The target is an Activator of Hsp90 ATPase homologue 1/2-like C-terminal domain-containing protein from Acidobacteriota.

Target sequence: MTIETRRQTLEEPFGVTPERMFEVLTTPSAVRSWWGATSVVIDARKGGSFVAATSDGESKAEFINSFEILEYEPPSRLILGGGKYYAGANWPIRTDITTEFLIEPQPSGCYLQIVIELAPADPLLDDFFDACVAGWQNSFQGIRNHIARNPAK

Starting minibinder sequence: DFEDFDFNINVEDLSPEEIKEVLQPLFKIVLKIGDYLDEDDEEDYARLIYALVLVIKMYDNGFNEDDFYKLIDAIKKLIEKIKR

Modelled complex:
Amino acid sequence: MTIETRRQTLEEPFGVTPERMFEVLTTPSAVRSWWGATSVVIDARKGGSFVAATSDGESKAEFINSFEILEYEPPSRLILGGGKYYAGANWPIRTDITTEFLIEPQPSGCYLQIVIELAPADPLLDDFFDACVAGWQNSFQGIRNHIARNPAK
Amino acid sequence: DFEDFDFNINVEDLSPEEIKEVLQPLFKIVLKIGDYLDEDDEEDYARLIYALVLVIKMYDNGFNEDDFYKLIDAIKKLIEKIKR
């Protein structure tokens, strides 16, 4: 069976080791910093939860994004999926979007790829998918800022 | 802070909608506790993850009164640690 898939790959080089980059992606205090989250709790293992609370600037409401860690392969690979979005008093909205972080060693640091994928593709989720891609693209600068503020760790 | 939640709440006769109204603030409390804990303090952070698992389990698999009171107990212990 052929599954229609929507996929976007984002990638940038960084001047830190793969181990440092993986730590930045999976340490709750670091994630609060580069993702701009108000709260983060991470059970850092395959099958664990990766959960962040963020604010909607207009409504001031705090929203919870919950992911399952589908793959946990330090220092090179992390996959988040099973996304749930908890807004207010409603039951969570579920998504099939996955986000894969791939970290390749380079002579001067590492190369980070973020692969956002929706399989099967769903036109009703196109705007949400676009927002996810834009958010991850903006996250590269957050990651650079965090690393600059915390150079040895 | 955690000031608005009644940790002595009795959930025995709550409707599904009322249960959701109880779980949502608890989920936010669990996440906020993470802001006050050192992620290198393995015992406290493990208790936080235990609480997180319980609240998510009730959202996913339905309300469980025993799990609810275990969640409350874990939260109370974490709050006592933070506030001393």

Every structure and outcome here is a computational prediction, and none rests on a binding measurement.

## Design 1: K28E/L48F

In the starting binder, Lys28 on helix 1 grazes the target's Glu62 and Ile64, while Leu48 on helix 2 rests against Val41. The two substitutions give a large predicted loss and are dropped. No reliable pose emerges. Glutamate may be repelled by the target's Glu62, or phenylalanine may be too bulky beside Val41.

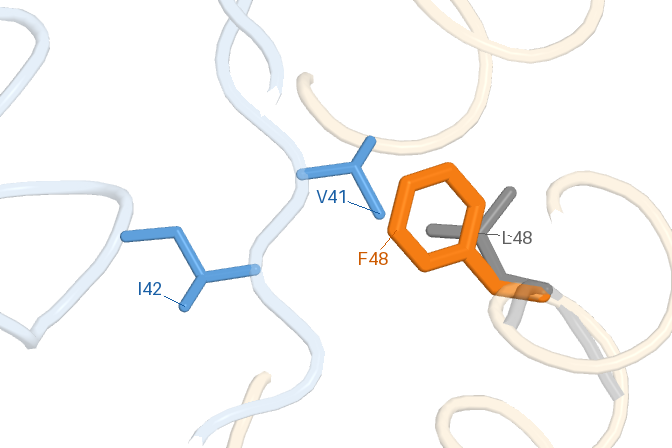
L48F, overlaid on the earlier pose near target Val41 and Ile42, with the old side chain gray, the new one orange and target residues blue. In every panel, a dashed line is a polar contact in that particular model; the text goes by what most predictions agree on, which may be fewer bonds.

## Design 2: K20F/L31M

On binder helix 1, Lys20 lies against the target's Trp91, and Leu31 against Val41, Val51 and Ile64. Computed binding goes up, making this the best design so far. Phe20 meets the target's Ala89 and Asn90, while Met31 spreads over Ser39, Val40, Val41, Val51 and Ala52. Flexible methionine may fit this largely nonpolar strand surface better than branched leucine, though either substitution could supply the gain.

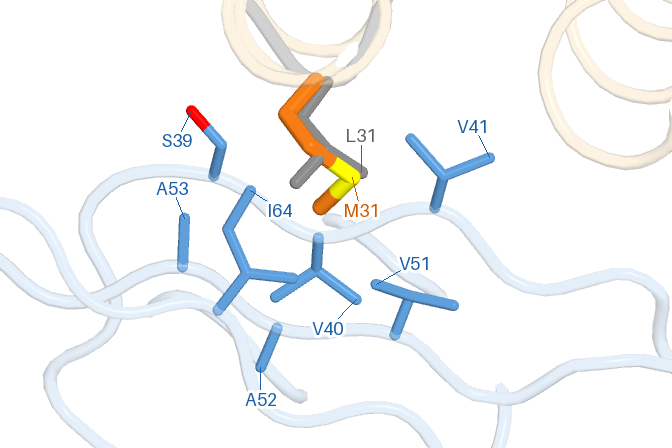
L31M beside target Ser39, Val40, Val41, Val51 and Ala52.

## Design 3: E39Q/Y45F/L52F

The binder's loop residue Glu39 touches the target's Pro28 and hydrogen-bonds to Ser29, including its backbone. Binder Tyr45 bonds to the backbone of target Ile42, and Leu52 sits on Val41 and Val51. This combination is predicted to be highly damaging and is discarded. The binder cannot be placed with confidence. Removing the tyrosine hydroxyl, neutralizing the glutamate and crowding the valines could each contribute.

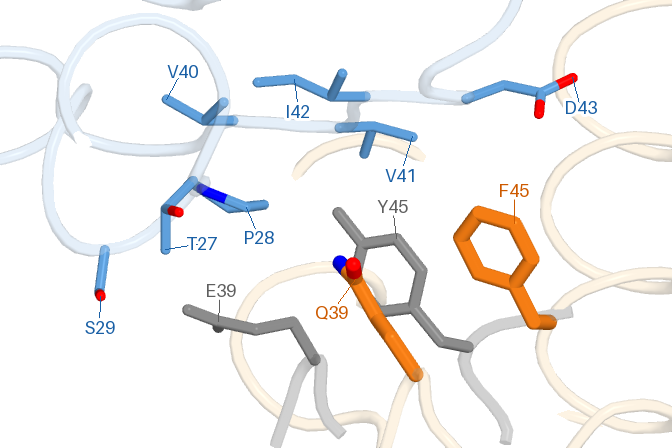
E39Q and Y45F with target Pro28, Ser29, Val41 and Ile42.

## Design 4: E21I/Q24Y/K28Q

Binder Glu21 has no lasting contact, Gln24 touches target Gly88 and bonds to its backbone, and Lys28 only brushes Glu62 and Ile64. The result is a better predicted binder and becomes the best design so far.

Ile21 reaches the target's Ala89. Tyr24 lies along Tyr86, Ala87 and Gly88 and hydrogen-bonds to the Glu62 backbone, while Gln28 stays marginal. Elsewhere, binder Tyr59 picks up target Pro92, and Phe20 leaves Asn90. Tyr24 plausibly helps by pairing a broad ring with a hydroxyl, but its effect is not isolated.

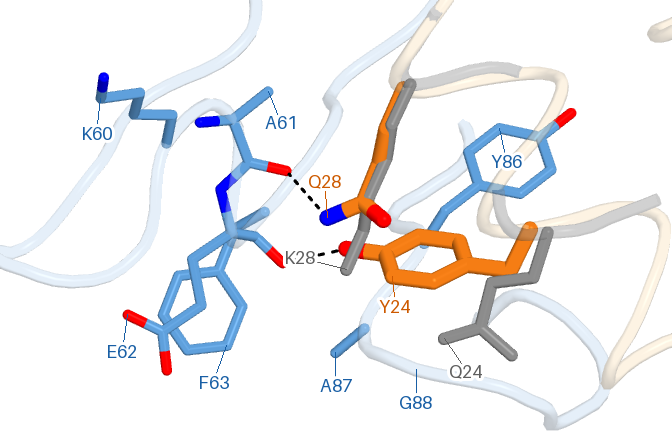
Q24Y and K28Q among target Glu62, Tyr86, Ala87 and Gly88.

## Design 5: F20L/M31A/I49T

Binder Phe20 contacts the target's Ala89 and Trp91, Met31 covers Ser39 to Val41 and Val51 to Ala53, and Ile49 leans on Asp43. Computed binding goes down sharply, so design 4 stays. There is no dependable pose to inspect. All three side chains shrink, and the likeliest cost is at position 31, where alanine cannot cover the surface that methionine does.

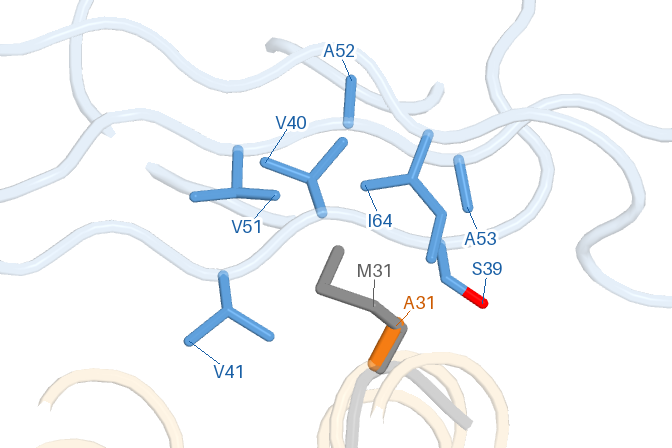
M31A, overlaid on the earlier pose by target Ser39 to Val41 and Val51 to Ala53.

## Design 6: L52I/D60E

On binder helix 2, Leu52 touches the target's Val41 and Val51, and Asp60 forms salt bridges with Lys84 and Arg94. These substitutions are expected to reduce affinity and are not kept. Ile52 retains only Val41, and Glu60 pairs only with Lys84. Although both changes are conservative, branching and length appear to matter at these sites.

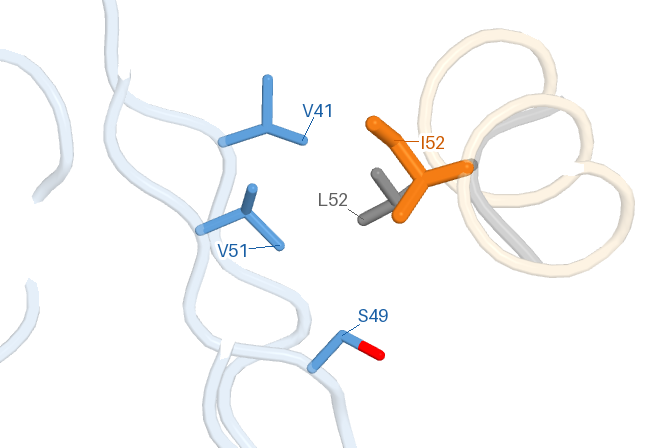
L52I next to target Val41, Ser49 and Val51.

## Design 7: D35E/Y45F/Y59H

Binder Asp35 forms a salt bridge with target Arg32 and a hydrogen bond with Ser39. Binder Tyr45 bonds to the Ile42 backbone, and Tyr59 rests on Tyr86 and Pro92. This is a much poorer predicted binder, and it is set aside.

Glu35 touches the target's Thr38 and Ser39 but makes neither polar interaction. Phe45, lacking a hydroxyl, loses its bond and contacts Pro28, while His59 keeps its neighbors and adds Trp91. Binder Phe20 also loses Ala89, and Tyr24 loses Ala87 and its Glu62 bond. The missing polar links may explain the drop, and Y45F has now appeared in two large losses.

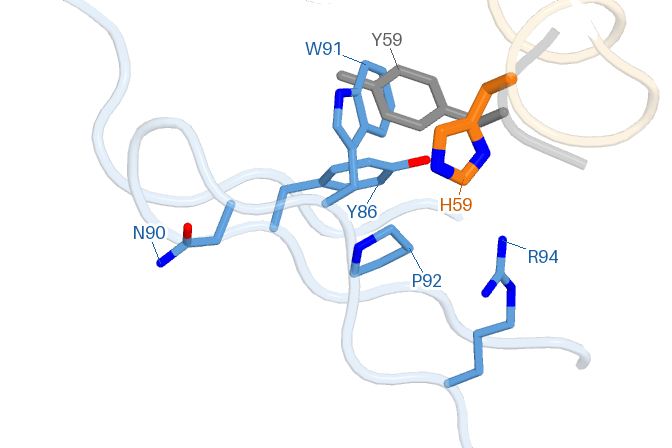
Y59H beside target Tyr86, Trp91 and Pro92.

## Design 8: F27V/Y45W

The binder's Phe27 nestles against target Val51, Ile64 and Tyr86, while Tyr45 bonds to the Ile42 backbone. A large predicted loss follows, leaving design 4 in place. The model finds no convincing binding arrangement. Valine probably leaves a hydrophobic gap, and tryptophan is unlikely to reproduce the geometry of the tyrosine hydroxyl.

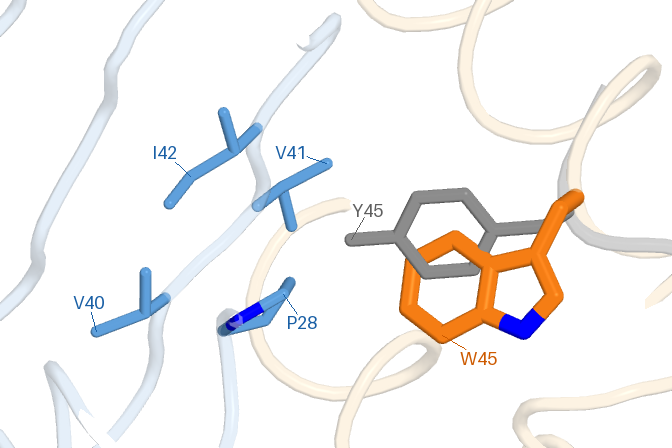
Y45W, overlaid on the earlier pose near target Pro28, Val41 and Ile42.

## Design 9: F20L/K32E/G34A

Binder Phe20 sits on the target's Ala89 and Trp91. Lys32 makes only slight contact with target Ser39, as does Gly34 with Arg32 and Val41. The set is predicted to be advantageous and is carried forward as the best design so far.

Leu20 contacts the target's Ala89, Asn90 and Trp91, while Glu32 skims Lys60 and Ala34 skims Val40 and Val41. Binder Met31 gains Ile64 and no longer packs against Ser39, and Asp35 also lets go of Ser39. The contacts offer no clear explanation. Alanine may steady helix 1, and glutamate may suit the nearby positive charge.

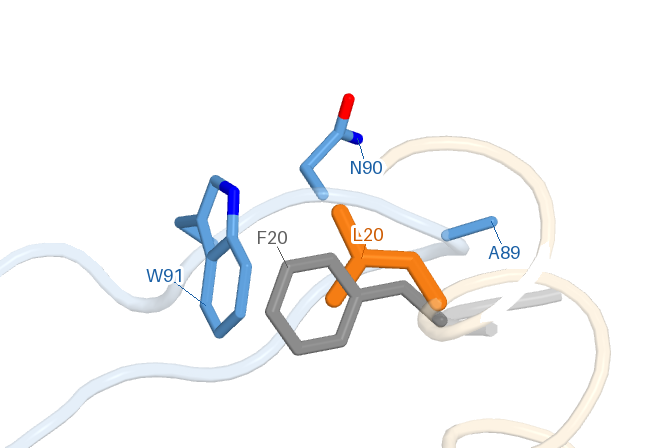
F20L against target Ala89, Asn90 and Trp91.

## Design 10: I19L/L20F/P25Q

Binder Ile19 and Pro25 make no regular contact with the target, while Leu20 touches Ala89, Asn90 and Trp91. Computed binding is essentially unchanged, and design 9 is retained. Phe20 meets the same three residues, Leu19 and Gln25 stay off the interface, and binder Ile21 contacts Ala89. This target loop seems to accept either hydrophobic side chain at position 20.

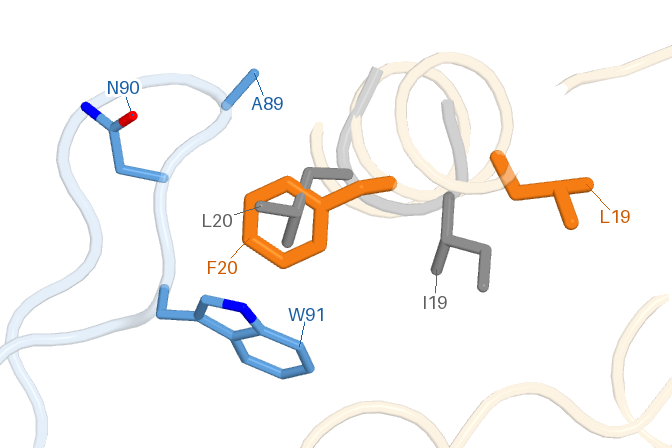
L20F and I19L near target Ala89, Asn90 and Trp91.

## Design 11: L20R/E39K

Binder Leu20 lies on the target's Ala89 to Trp91 loop, and Glu39 touches Pro28 and Ser29, hydrogen-bonding to the latter. The pair gives a predicted loss and is not adopted. Arg20 keeps target Trp91 and bonds to the Ala89 backbone, and binder Tyr24 adds a bond to the Tyr86 backbone. Lys39, however, only grazes Pro28. Its amine cannot accept hydrogen bonds as a carboxylate does, and losing Ser29 may outweigh the new bonds.

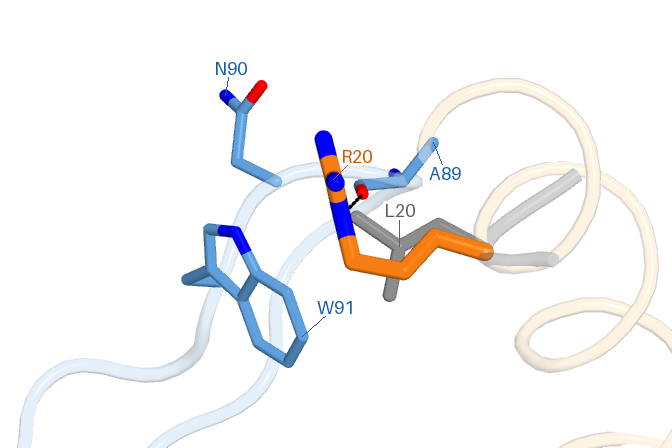
L20R with target Ala89, Asn90 and Trp91.

## Design 12: Q28F/E39L

In the best design so far, binder Gln28 touches target Ala61 and bonds to its backbone, while Glu39 engages Pro28 and Ser29. The substitutions are expected to reduce affinity greatly and are dropped. No trustworthy pose is found. Neither new side chain can hydrogen-bond, so two polar attachments are probably lost together.

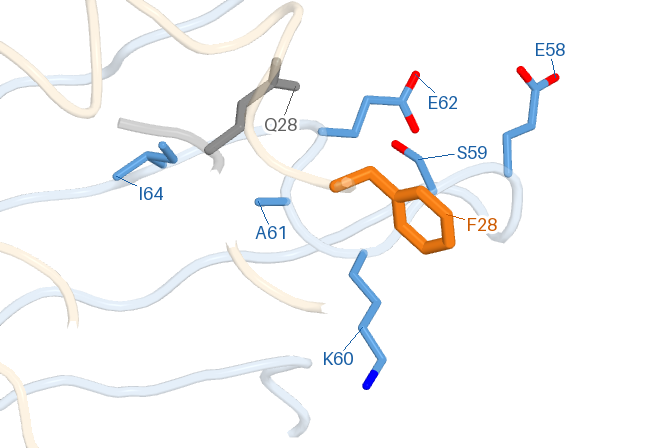
Q28F, overlaid on the earlier pose near target Lys60, Ala61, Glu62 and Ile64.

## Design 13: Y24K/E39Q

Binder Tyr24 covers target Tyr86 to Gly88 and bonds to the backbones of Glu62 and Gly88, while Glu39 bonds to Ser29. Computed binding goes down, so design 9 stands. Lys24 keeps only the Gly88 bond, and binder Leu20 loses target Ala89. Gln39 preserves the Pro28 contact and the Ser29 bonds, which points toward the missing ring, although the lost charge could also matter.

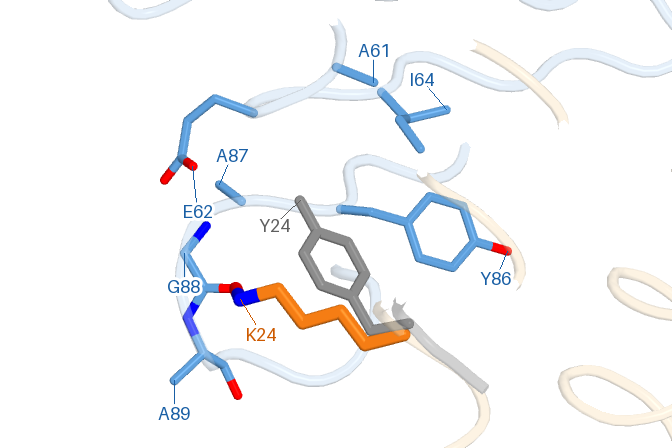
Y24K among target Glu62, Tyr86, Ala87 and Gly88.

## Design 14: L20F/V53N

Binder Leu20 spans target Ala89 to Trp91, and Val53 on helix 2 has no stable partner on the target. The substitutions are predicted to be tolerated, with no real gain, and are not carried forward. Asn53 hydrogen-bonds to target Asp43, but Phe20 touches only Trp91 and binder Tyr59 loses that tryptophan. The changes may offset each other, or each may count for little.

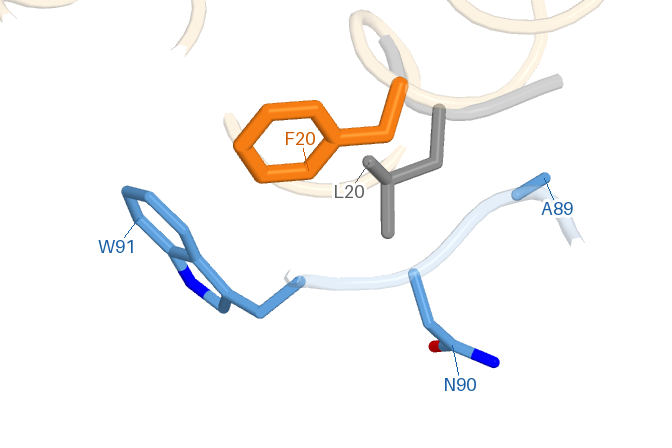
L20F by target Ala89, Asn90 and Trp91.

## Design 15: D35I/L37I

Binder Asp35 forms a salt bridge with target Arg32, while Leu37 in the loop has no consistent contact. Predicted binding stays about level, and design 9 remains the best design so far. Ile35 rests on target Thr38, and Ile37 stays clear. The salt bridge therefore looks dispensable, perhaps because nonpolar contact makes up for it.

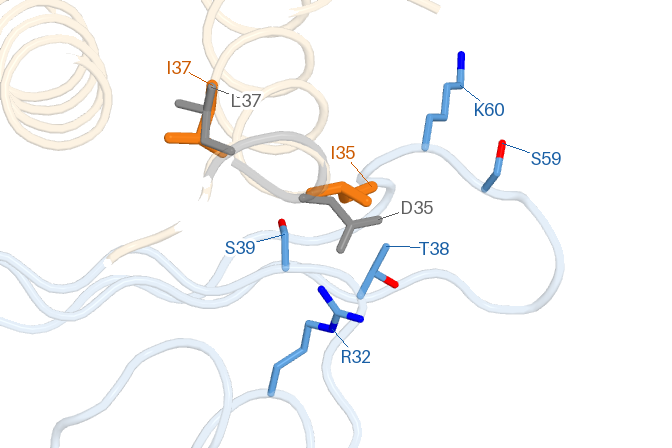
D35I and L37I near target Arg32, Thr38 and Ser39.

## Design 16: M31S/E39D

Binder Met31 covers the target's Val40, Val41, Val51 to Ala53 and Ile64, with a backbone hydrogen bond to Ser39. Binder Glu39 holds Pro28 and Ser29. The combination is predicted to be severely damaging and is discarded. Its pose is too uncertain to interpret. Small, polar serine would leave the hydrophobic patch uncovered, and aspartate may fall short of Ser29.

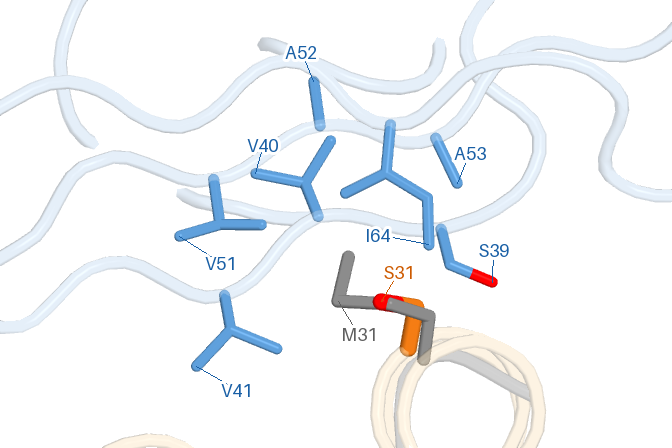
M31S, overlaid on the earlier pose by target Val40, Val41, Val51 and Ile64.

## Design 17: L20N/F27M/E39D

Binder Leu20 contacts target Ala89 to Trp91, Phe27 contacts Val51, Ile64 and Tyr86, and Glu39 contacts Pro28 and Ser29. The design is a poorer predicted binder and is not kept. Asn20 retains Trp91 and bonds to the Ala89 backbone, Met27 loses Val51, and Asp39 makes no lasting contact. Reduced packing and shorter reach probably share the cost. Because a pose survives with E39D here, M31S looks the more disruptive change in design 16.

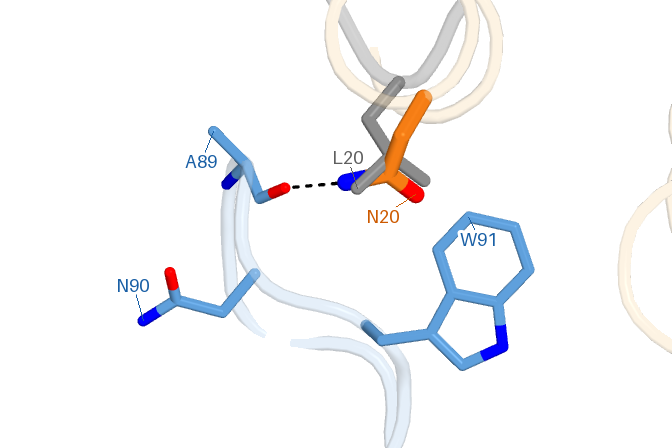
L20N beside target Ala89, Asn90 and Trp91.

## What the predictions favor

Design 9 is the best overall, with a confidently modelled interface and a large predicted gain over the start. It carries K20L/E21I/Q24Y/K28Q/L31M/K32E/G34A.

Final sequence: DFEDFDFNINVEDLSPEEILIVLYPLFQIVMEIADYLDEDDEEDYARLIYALVLVIKMYDNGFNEDDFYKLIDAIKKLIEKIKR

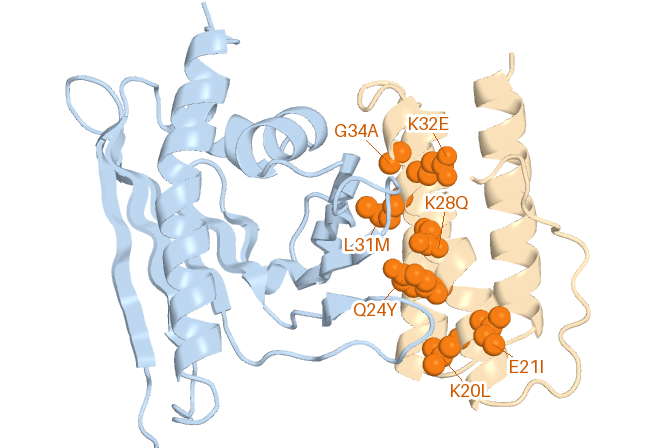
The final complex, with the target pale blue, the binder pale orange and side chains that differ from the start as orange spheres.

The predictions favor thorough hydrophobic coverage of the target's strands around Val41, Val51 and Ile64, supplied by binder Phe27, Met31, Leu48 and Leu52. The target's Tyr86 to Pro92 stretch suits tyrosines at binder positions 24 and 59 and either leucine or phenylalanine at 20.

Polar contacts appear to need the proper reach: binder Glu39 to target Ser29, Tyr45 to the Ile42 backbone, Gln28 to the Ala61 backbone, and Asp60 to Lys84 and Arg94. Binder positions 19, 25, 35, 37 and 53 accept some change.

Substitutions were always tested in groups, so individual effects are inferred. The predictions argue against shrinking binder residues 27 or 31, enlarging Leu48 or Leu52 to phenylalanine, replacing the tyrosines at 24 or 45, and making Glu39 shorter, positive or nonpolar.